The target was a head decoration protein from Kiritimatiellota.

Target sequence: MSQSNVKFGPVPFNCGEDLTAAADHLAVLSHDTGTPQMLLPDSLTALALYLVLEGAAIGATGYFLPITGAANVRLPLIGTCNPGDTLVLADPTVEGQPGKVIVLPEDAGTYRVVAIAEEAGIDTQLVLARPANLGTITVA

Starting minibinder, 77 residues: SADLSPEELAAELRAVKEAIAEIEARNGLGPGRPRKPGSFDPFEEERKRMTPEDYERFRELHRRAMAYALAKYERRQ

Computed backbone of the complex, before any changes:
């Protein structure tokens, strides 16, 4: 009997990799195989528009929440942050970092903006954040 | 209304997922099965292979699971 508001509620997608341990992580919808599949981000600029609410094994259906400006989210933080800090995708080539966020680094690079921190956060915290324009920032 | 704790919501979600797996198994489907190339419907194989009664229940269970997953997430906020 439960009715979801499909405009703003969770959506089901095929898992393109094993996401069973990926709850709360950011995810990217990929069409590369010809079938829409959810993956963890694989680059600093990946278009991470979803949170994993409930992951699943590769090939199975998981449940994902679109990130919109309508509601704050909690994001898995690497390192620390202060309120107002810009949170970007963490380096997915580092073990343990795909789908997590860091404060915008000072190192040169192009980074996917995900959110603005709404509270101080410490390493491993699910930090409260306001979704931001999901463009990129280039640090020279 | 129903103010289930995050732990209670996780238990309900687990129960629903077990029910989904049961329906999948009795229809010769299971988790991790490769999707057919070119398929954009996440439930296309289930729609084609399940009995109509099983498919309707399957879809209802998925709707319920999504509601539980969302509620669990929201109760942590």
């Amino acid at each position: 009997m439960s009715q979801s508001n499909v405009k703003f509620g969770p959506v089901p997608f095929n898992c393109g990799e094993d996401l069973t341990a990926a709850a709360d992580h950011l995810a990217v919808l990929s069409h590369d195989t010809g079938t829409p599949q959810m993956l963890l981000p694989d680059s600093l600029t990946a278009l991470a528009l979803y949170l994993v609410l409930e992951g699943a094994a590769i090939g199975a259906t998981g449940y994902f929440l679109p990130i919109t400006g309508a509601a704050n989210v909690r994001l898995p933080l690497i390192g620390t942050c202060n309120p107002g800090d810009t949170l970007v995708l963490a380096d997915p080539t580092v073990e343990g970092q795909p789908g997590k966020v860091i404060v915008l680094p000072e190192d040169a690079g192009t980074y996917r903006v995900v959110a603005i921190a709404e509270e101080a956060g410490i390493d491993t915290q699910l930090v409260l954040a306001r979704p931001a324009n999901l463009g990129t920032i280039t640090v020279a | 209304s129903a103010d289930l704790s995050p732990e209670e919501l996780a238990a309900e979600l687990r129960a629903v997922k077990e029910a989904i797996a049961e329906i999948e198994a009795r229809n010769g489907l299971g988790p991790g099965r490769p999707r057919k190339p070119g398929s954009f419907d996440p439930f296309e194989e289930e729609r084609k292979r399940m009995t109509p009664e099983d498919y309707e229940r399957f879809r209802e269970l998925h709707r319920r699971a999504m509601a539980y997953a969302l509620a669990k997430y929201e109760r942590r906020q």

The structures and binding outcomes here were computed rather than measured, so read them as predictions.

In round 1, K17Y/R35F/Q77D, applied to the starting design, yielded a much looser predicted binder. On binder helix 1, Tyr17 lay against target Glu54 and Tyr63 but gave up Lys17's salt bridge to Glu54. In the binder's loops, Phe35 met target Asn14 and Thr35, and Asp77 turned a packing contact with target Arg74 into a salt bridge. Losing the charge pair at Glu54 may have outweighed these gains. The starting design remained the running best.

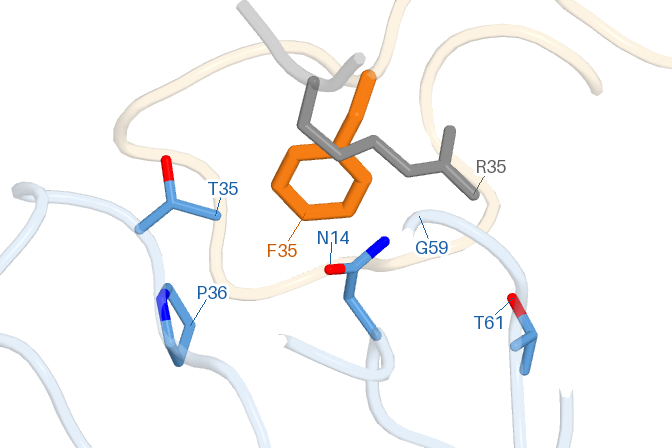
R35F, with the old side chain in gray, the new one in orange and target residues, including Asn14 and Thr35, in blue. Each close-up shows one of several predicted models, with close polar atoms joined by dashes; some don't hold up in repeat predictions, and the text doesn't count them.

In round 2, I20K/F40Y/A67K was expected to weaken the complex greatly. Binder Lys20 hydrogen-bonded to target Tyr63, which Ile20 had only grazed. The binder's Tyr40 stayed on target Pro36 and added a hydrogen bond to target His31, while its Lys67 made no lasting contact. However, binder Met66 slipped off target Val11 and Pro12, so the new polar contacts may have been poor compensation for lost hydrophobic packing.

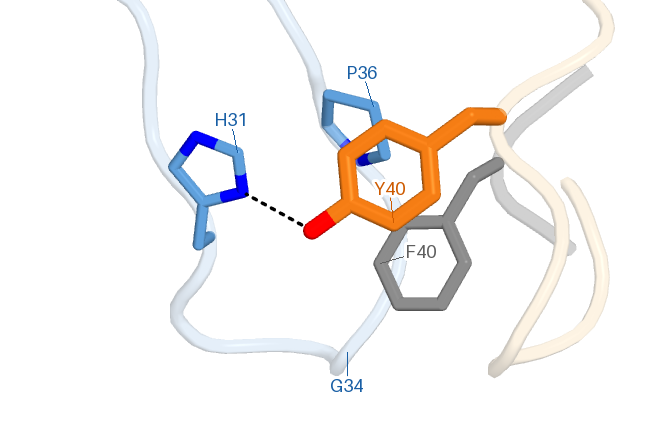
F40Y beside target His31, Gly34 and Pro36.

With F40P/F43I/Y73A in round 3, predicted binding went down. The binder's loop lost the rings that had covered target Pro36, Pro12 and Thr61. On binder helix 3, Ala73 could replace neither the tyrosine's packing against target Leu51 and Leu53 nor its hydrogen bond to the target Arg74 backbone. The binder also shifted, plausibly because so much aromatic surface went at once.

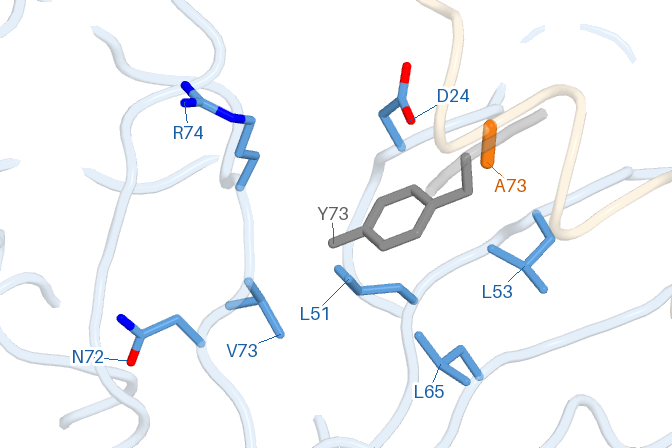
Y73A with target residues including Leu51, Leu53 and Arg74.

When the binder took on R14Q/G32A/K72R in round 4, its predicted engagement with the target was enhanced. Binder Ala32 gave the loop a contact with target Gly59. Binder Arg72 kept the lysine's salt bridge to target Glu54 and added a hydrogen bond to the target Leu53 backbone, as suits a side chain with several donors. Either could have helped, whereas binder position 14 stayed off the target. All three edits were carried forward.

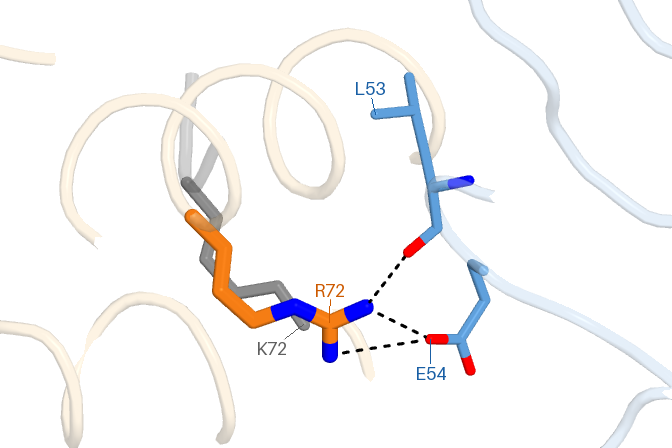
K72R next to target Leu53 and Glu54.

As far as modelled binding went, R35P/E74Q in round 5 was beneficial. Binder Arg35 had rested on target Asn14 and Thr35, and Pro35 met target Gln37 instead. Proline restricts the backbone and may have steadied the loop. Binder position 74 made no steady contact either way, though the backbone of nearby Arg76 gained a hydrogen bond to target Arg74. This became the running best.

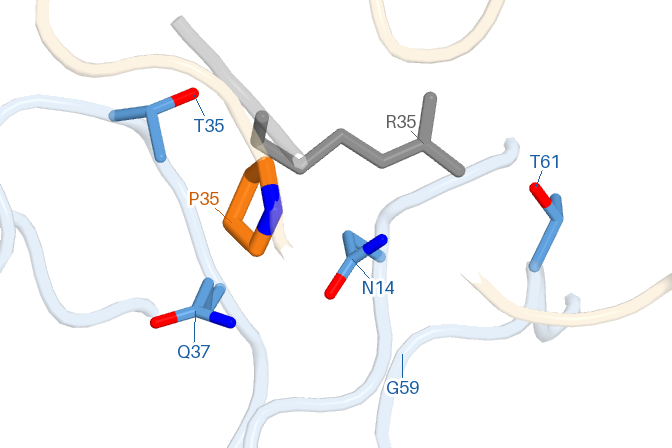
R35P near target Asn14, Thr35 and Gln37.

In round 6, the E18A/F40D variant was predicted to perform worse than the running best. Binder position 18 lay outside the interface, which points toward Asp40. This short, charged binder residue hardly reached target Pro36, a nonpolar ring that phenylalanine had covered. Binder Ala32 also came off target Gly59.

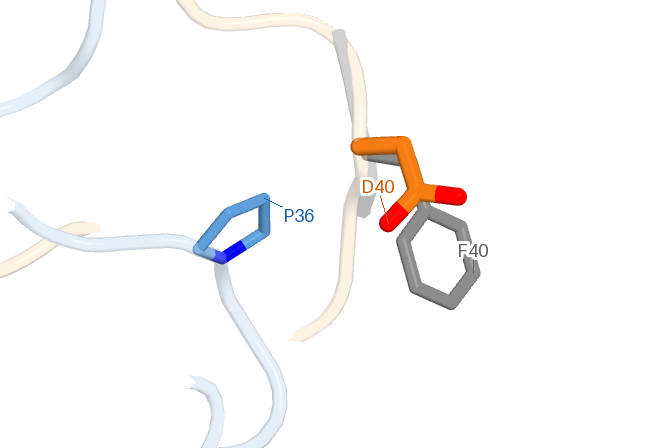
F40D beside target Pro36.

Round 7 applied H62W/R72N/R76L and yielded a far looser binder in the prediction. Binder Trp62 still lay on target Thr61 and Tyr63, but without the histidine's hydrogen bond to Tyr63. Replacing the two binder arginines removed salt bridges to target Glu54 and Asp24. Shedding these polar interactions together probably hurt, though their shares could not be separated.

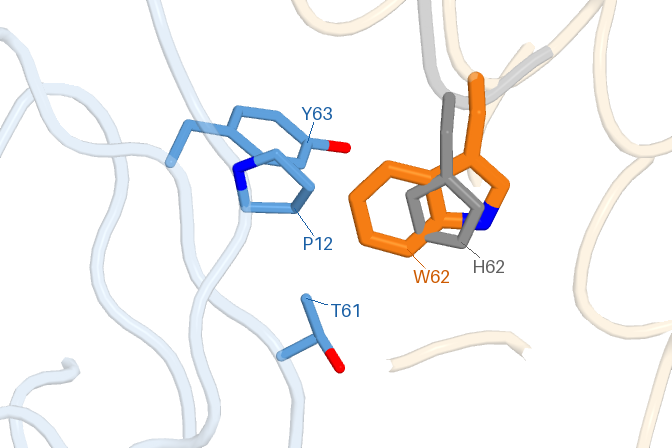
H62W with target Pro12, Thr61 and Tyr63.

In round 8, K17Q/F40W/R76D was expected to weaken the complex. Binder Gln17 reduced the salt bridge with target Glu54 to a hydrogen bond, and binder Asp76 put a negative charge where arginine had paired with target Asp24. The binder's larger Trp40 spanned target His31 and Pro36, so the poorer charge matching seemed a likelier cause than missing contact there.

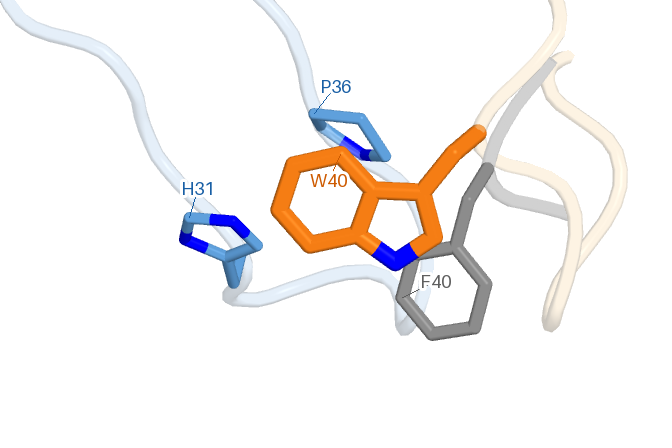
F40W alongside target His31 and Pro36.

With K17N/P35N/L70E in round 9, computed binding went down sharply. Binder Asn17 no longer reached target Glu54, and binder Asn35 touched target Thr35 in place of Gln37. Binder Leu70 had sat among target Pro10, Leu53 and Leu65, but glutamate kept only Pro10. A carboxylate is costly to bury and probably suited that greasy patch badly.

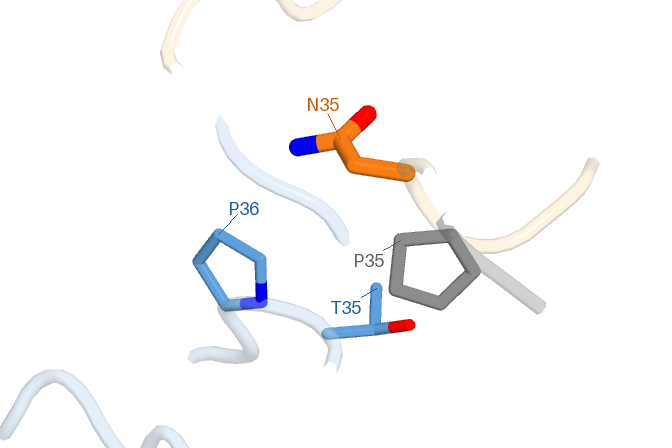
P35N near target Thr35 and Pro36, with the old binder laid onto the new pose.

When the binder took on A65E/M66W/L70R in round 10, its predicted engagement was severely impaired. The complex could not be modelled reliably, leaving the new contacts unknown. The original helix 3 residues had covered target Pro10, Val11, Pro12, Leu53, Tyr63 and Leu65, and two charges plus a bulky ring presumably fitted this largely nonpolar surface poorly.

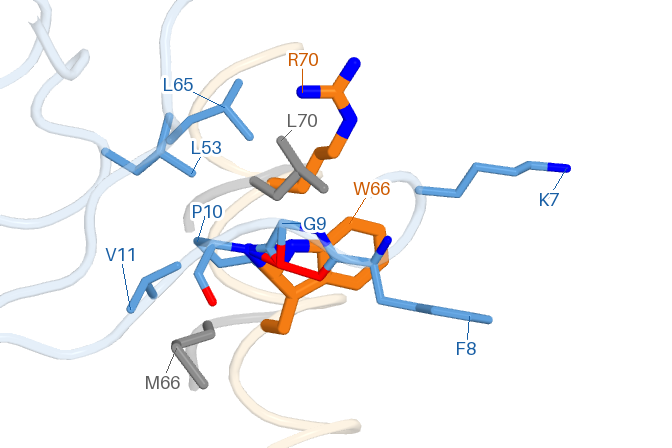
M66W and L70R with target residues including Pro10, Val11, Leu53 and Leu65.

For predicted binding, P42N/A65L in round 11 was strongly detrimental. Binder Asn42 exchanged the proline's packing on target Pro12 for hydrogen bonds to the target backbone at Pro12 and Asn14. Binder Leu65 touched target Tyr63, as alanine had. Meanwhile, binder Phe43 and Met66 both lost target Pro12, suggesting that a looser loop or a bulkier helix face disturbed the neighbouring packing.

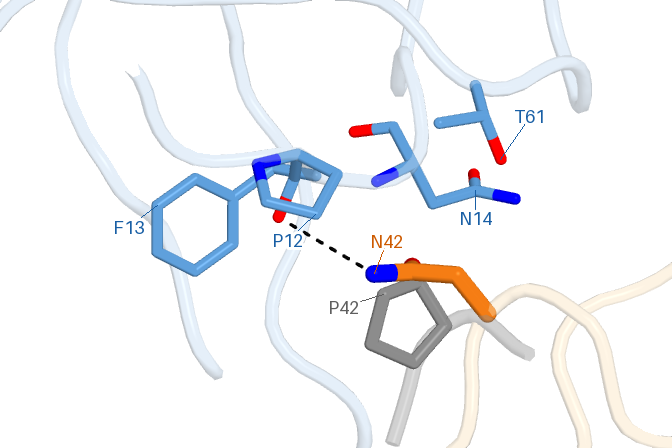
P42N beside target Pro12, Phe13 and Asn14.

In round 12, the R33K/Y73F/Q77M variant was predicted to perform on par with the running best. Binder Lys33 kept the hydrogen bond to target Gly59, which ran between backbones. Binder Phe73 lost the hydroxyl's bond to target Arg74 but stayed on target Leu51, Leu53 and Leu65 and added Val73. Binder Met77 settled along target Asn72, Val73 and Arg74. Either the hydroxyl mattered little or the added packing offset its loss. The edits were not kept.

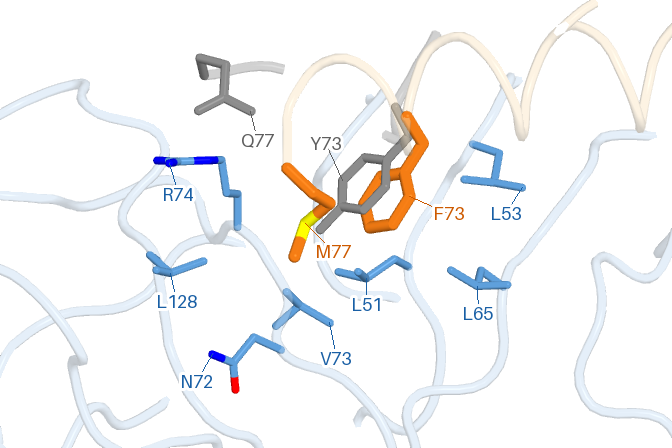
Y73F and Q77M among target residues including Leu51, Leu53, Val73 and Arg74.

Round 13 applied A19Q/E24Q/R49T and yielded a tighter predicted binder. None of these positions on binder helices 1 and 2 held a steady target contact before or after, and binder Arg76 actually lost its backbone hydrogen bond to target Arg74. The contacts did not explain the gain. The variant became the running best.

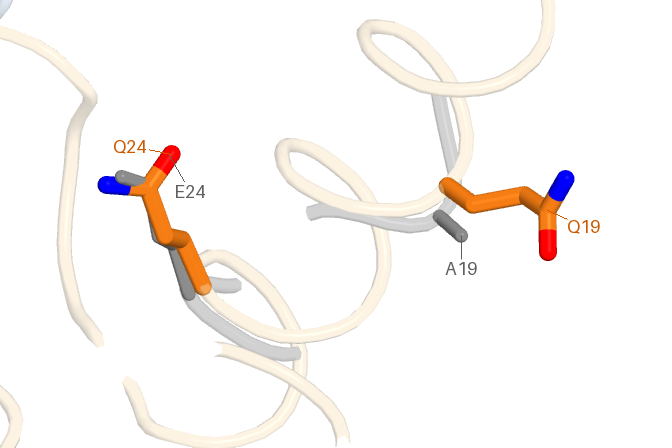
A19Q and E24Q, with no target residue close enough to draw.

In round 14, A32G/F40I was expected to weaken the complex. Without its methyl group, binder residue 32 only brushed target Gly59 and Ala60. Binder Ile40 still met target Pro36, but binder Gly38 and Ser39 lost their backbone hydrogen bonds to target Gly34 and Thr35. Despite some new contacts, the flexible glycine or the branched isoleucine may have seated the loop less well.

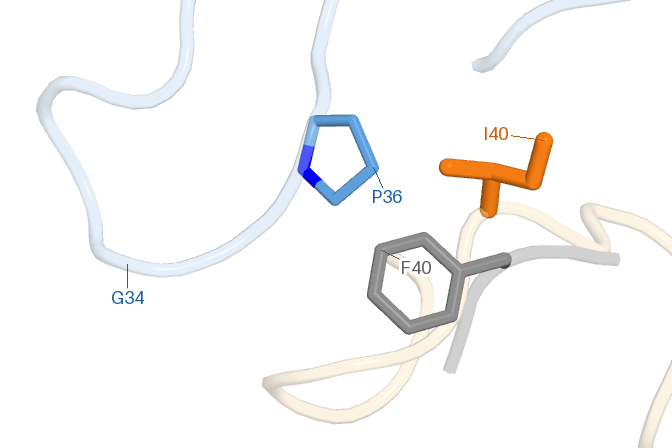
F40I next to target Gly34 and Pro36.

With R59T/R72H/R76K in round 15, predicted binding stayed about level. Binder Thr59 remained off the target, and binder His72 lost the arginine's bonds to target Leu53 and Glu54. Binder Lys76 preserved the salt bridge to target Asp24 and added packing there and on target Leu126. The binder's Arg72 thus looked dispensable, unless the lysine compensated. The running best was unchanged.

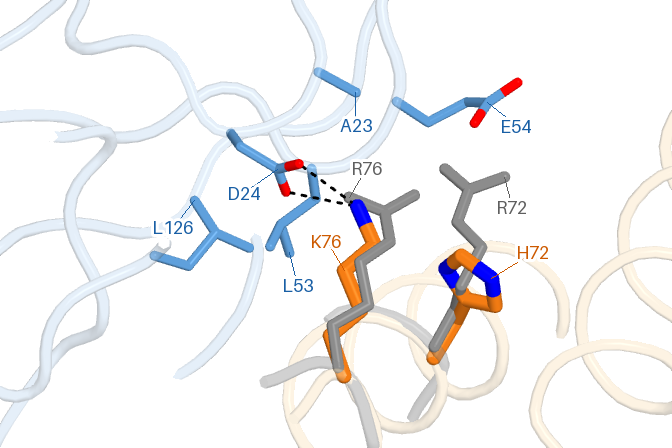
R76K and R72H with target residues including Asp24, Leu53, Glu54 and Leu126.

When the binder took on A32G/F58M/A69V in round 16, its modelled engagement was greatly impaired. Binder Ala69 had touched only target Leu53, whereas valine also met Glu54 and Tyr63, possibly crowding a close fit. Binder Gly32 formed a backbone hydrogen bond with target Ile58, but the alanine's packing vanished, as did binder Arg33's bond to target Gly59. Binder position 58 stayed out of contact.

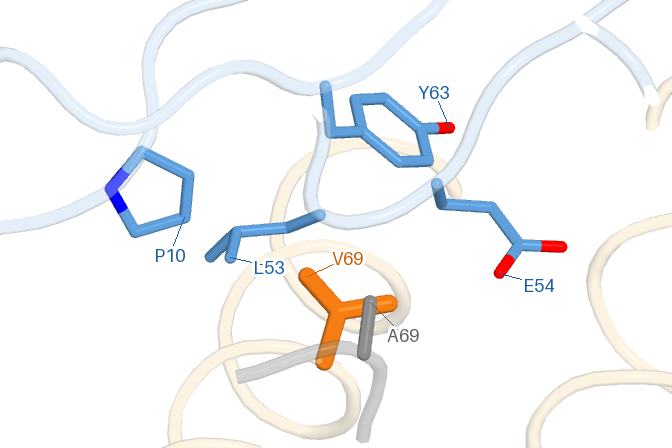
A69V amid target Pro10, Leu53, Glu54 and Tyr63.

As far as computed binding went, P37L/F40L/R72H in round 17 was detrimental. Binder Leu37, like the proline, only skimmed the target loop, and binder Leu40 stayed on target Pro36. Binder His72 again lost target Leu53 and Glu54. Since that loss had been tolerated in round 15, the loop edits were the likelier cause, although binder Lys76 was absent this time.

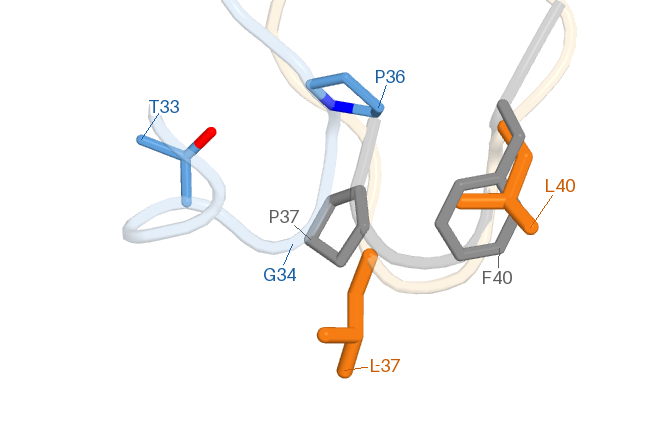
F40L and P37L beside target Thr33, Gly34 and Pro36.

In round 18, the F40L/F43G/M66K variant was predicted to perform far worse than the running best. Binder Leu40 and Gly43 held none of the phenylalanines' contacts with target Pro36, Pro12 and Thr61. Binder Lys66 lost target Val11 and brought a charge against target Pro10, Pro12 and Tyr63. The binder shifted and shed backbone hydrogen bonds to target Gly34 and Gly59, consistent with losing hydrophobic anchors.

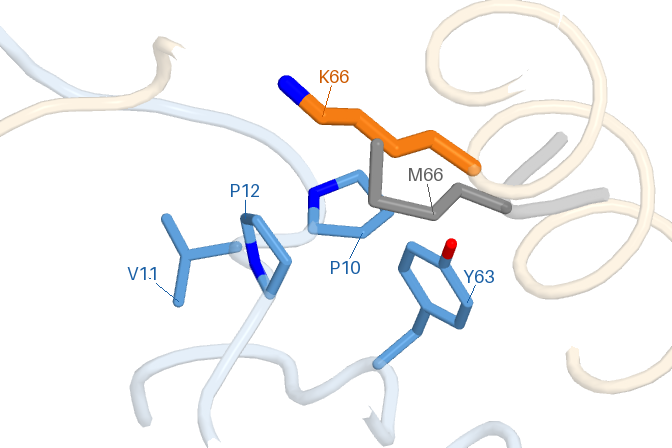
M66K with target Pro10, Val11, Pro12 and Tyr63.

The overall best was the round 13 design, which carried R14Q/A19Q/E24Q/G32A/R35P/R49T/K72R/E74Q and was predicted to bind far better than the start, with a confidently modelled interface.

Final sequence: SADLSPEELAAELQAVKEQIAEIQARNGLGPARPPKPGSFDPFEEERKTMTPEDYERFRELHRRAMAYALARYQRRQ

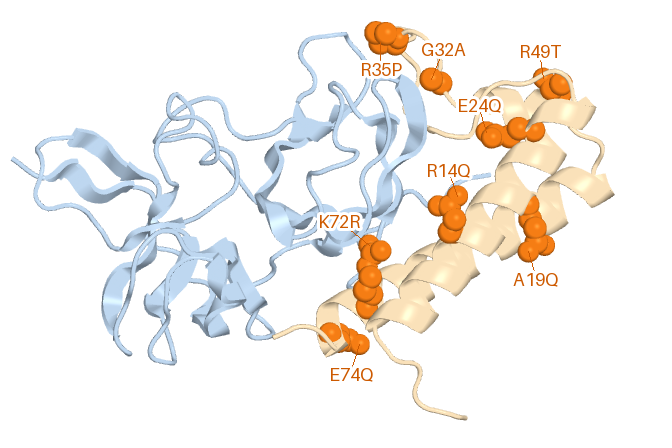
The final complex, with the target in pale blue, the binder in pale orange and side chains that differ from the start as orange spheres.

Since edits always came in groups, preferences at single positions remain inferences. The predictions favored a nonpolar face on binder helix 3, with small Ala65 and Ala69, hydrophobic Met66 and Leu70, and an aromatic ring at 73, covering target Pro10 to Pro12, Leu51, Leu53, Tyr63 and Leu65. In the binder's loop, they favored Phe40 on target Pro36, Pro42 and Phe43 on target Pro12, and Ala32 and Pro35 alongside the backbone hydrogen bonds. Around that core, they favored binder His62 bonding to target Tyr63, and positive charges at binder 17 and 76 facing target Glu54 and Asp24, with binder Arg72 less clearly needed. They disfavored adding charge or bulk to the nonpolar helix face, replacing the loop phenylalanines, and trading hydrophobic packing for extra hydrogen bonds.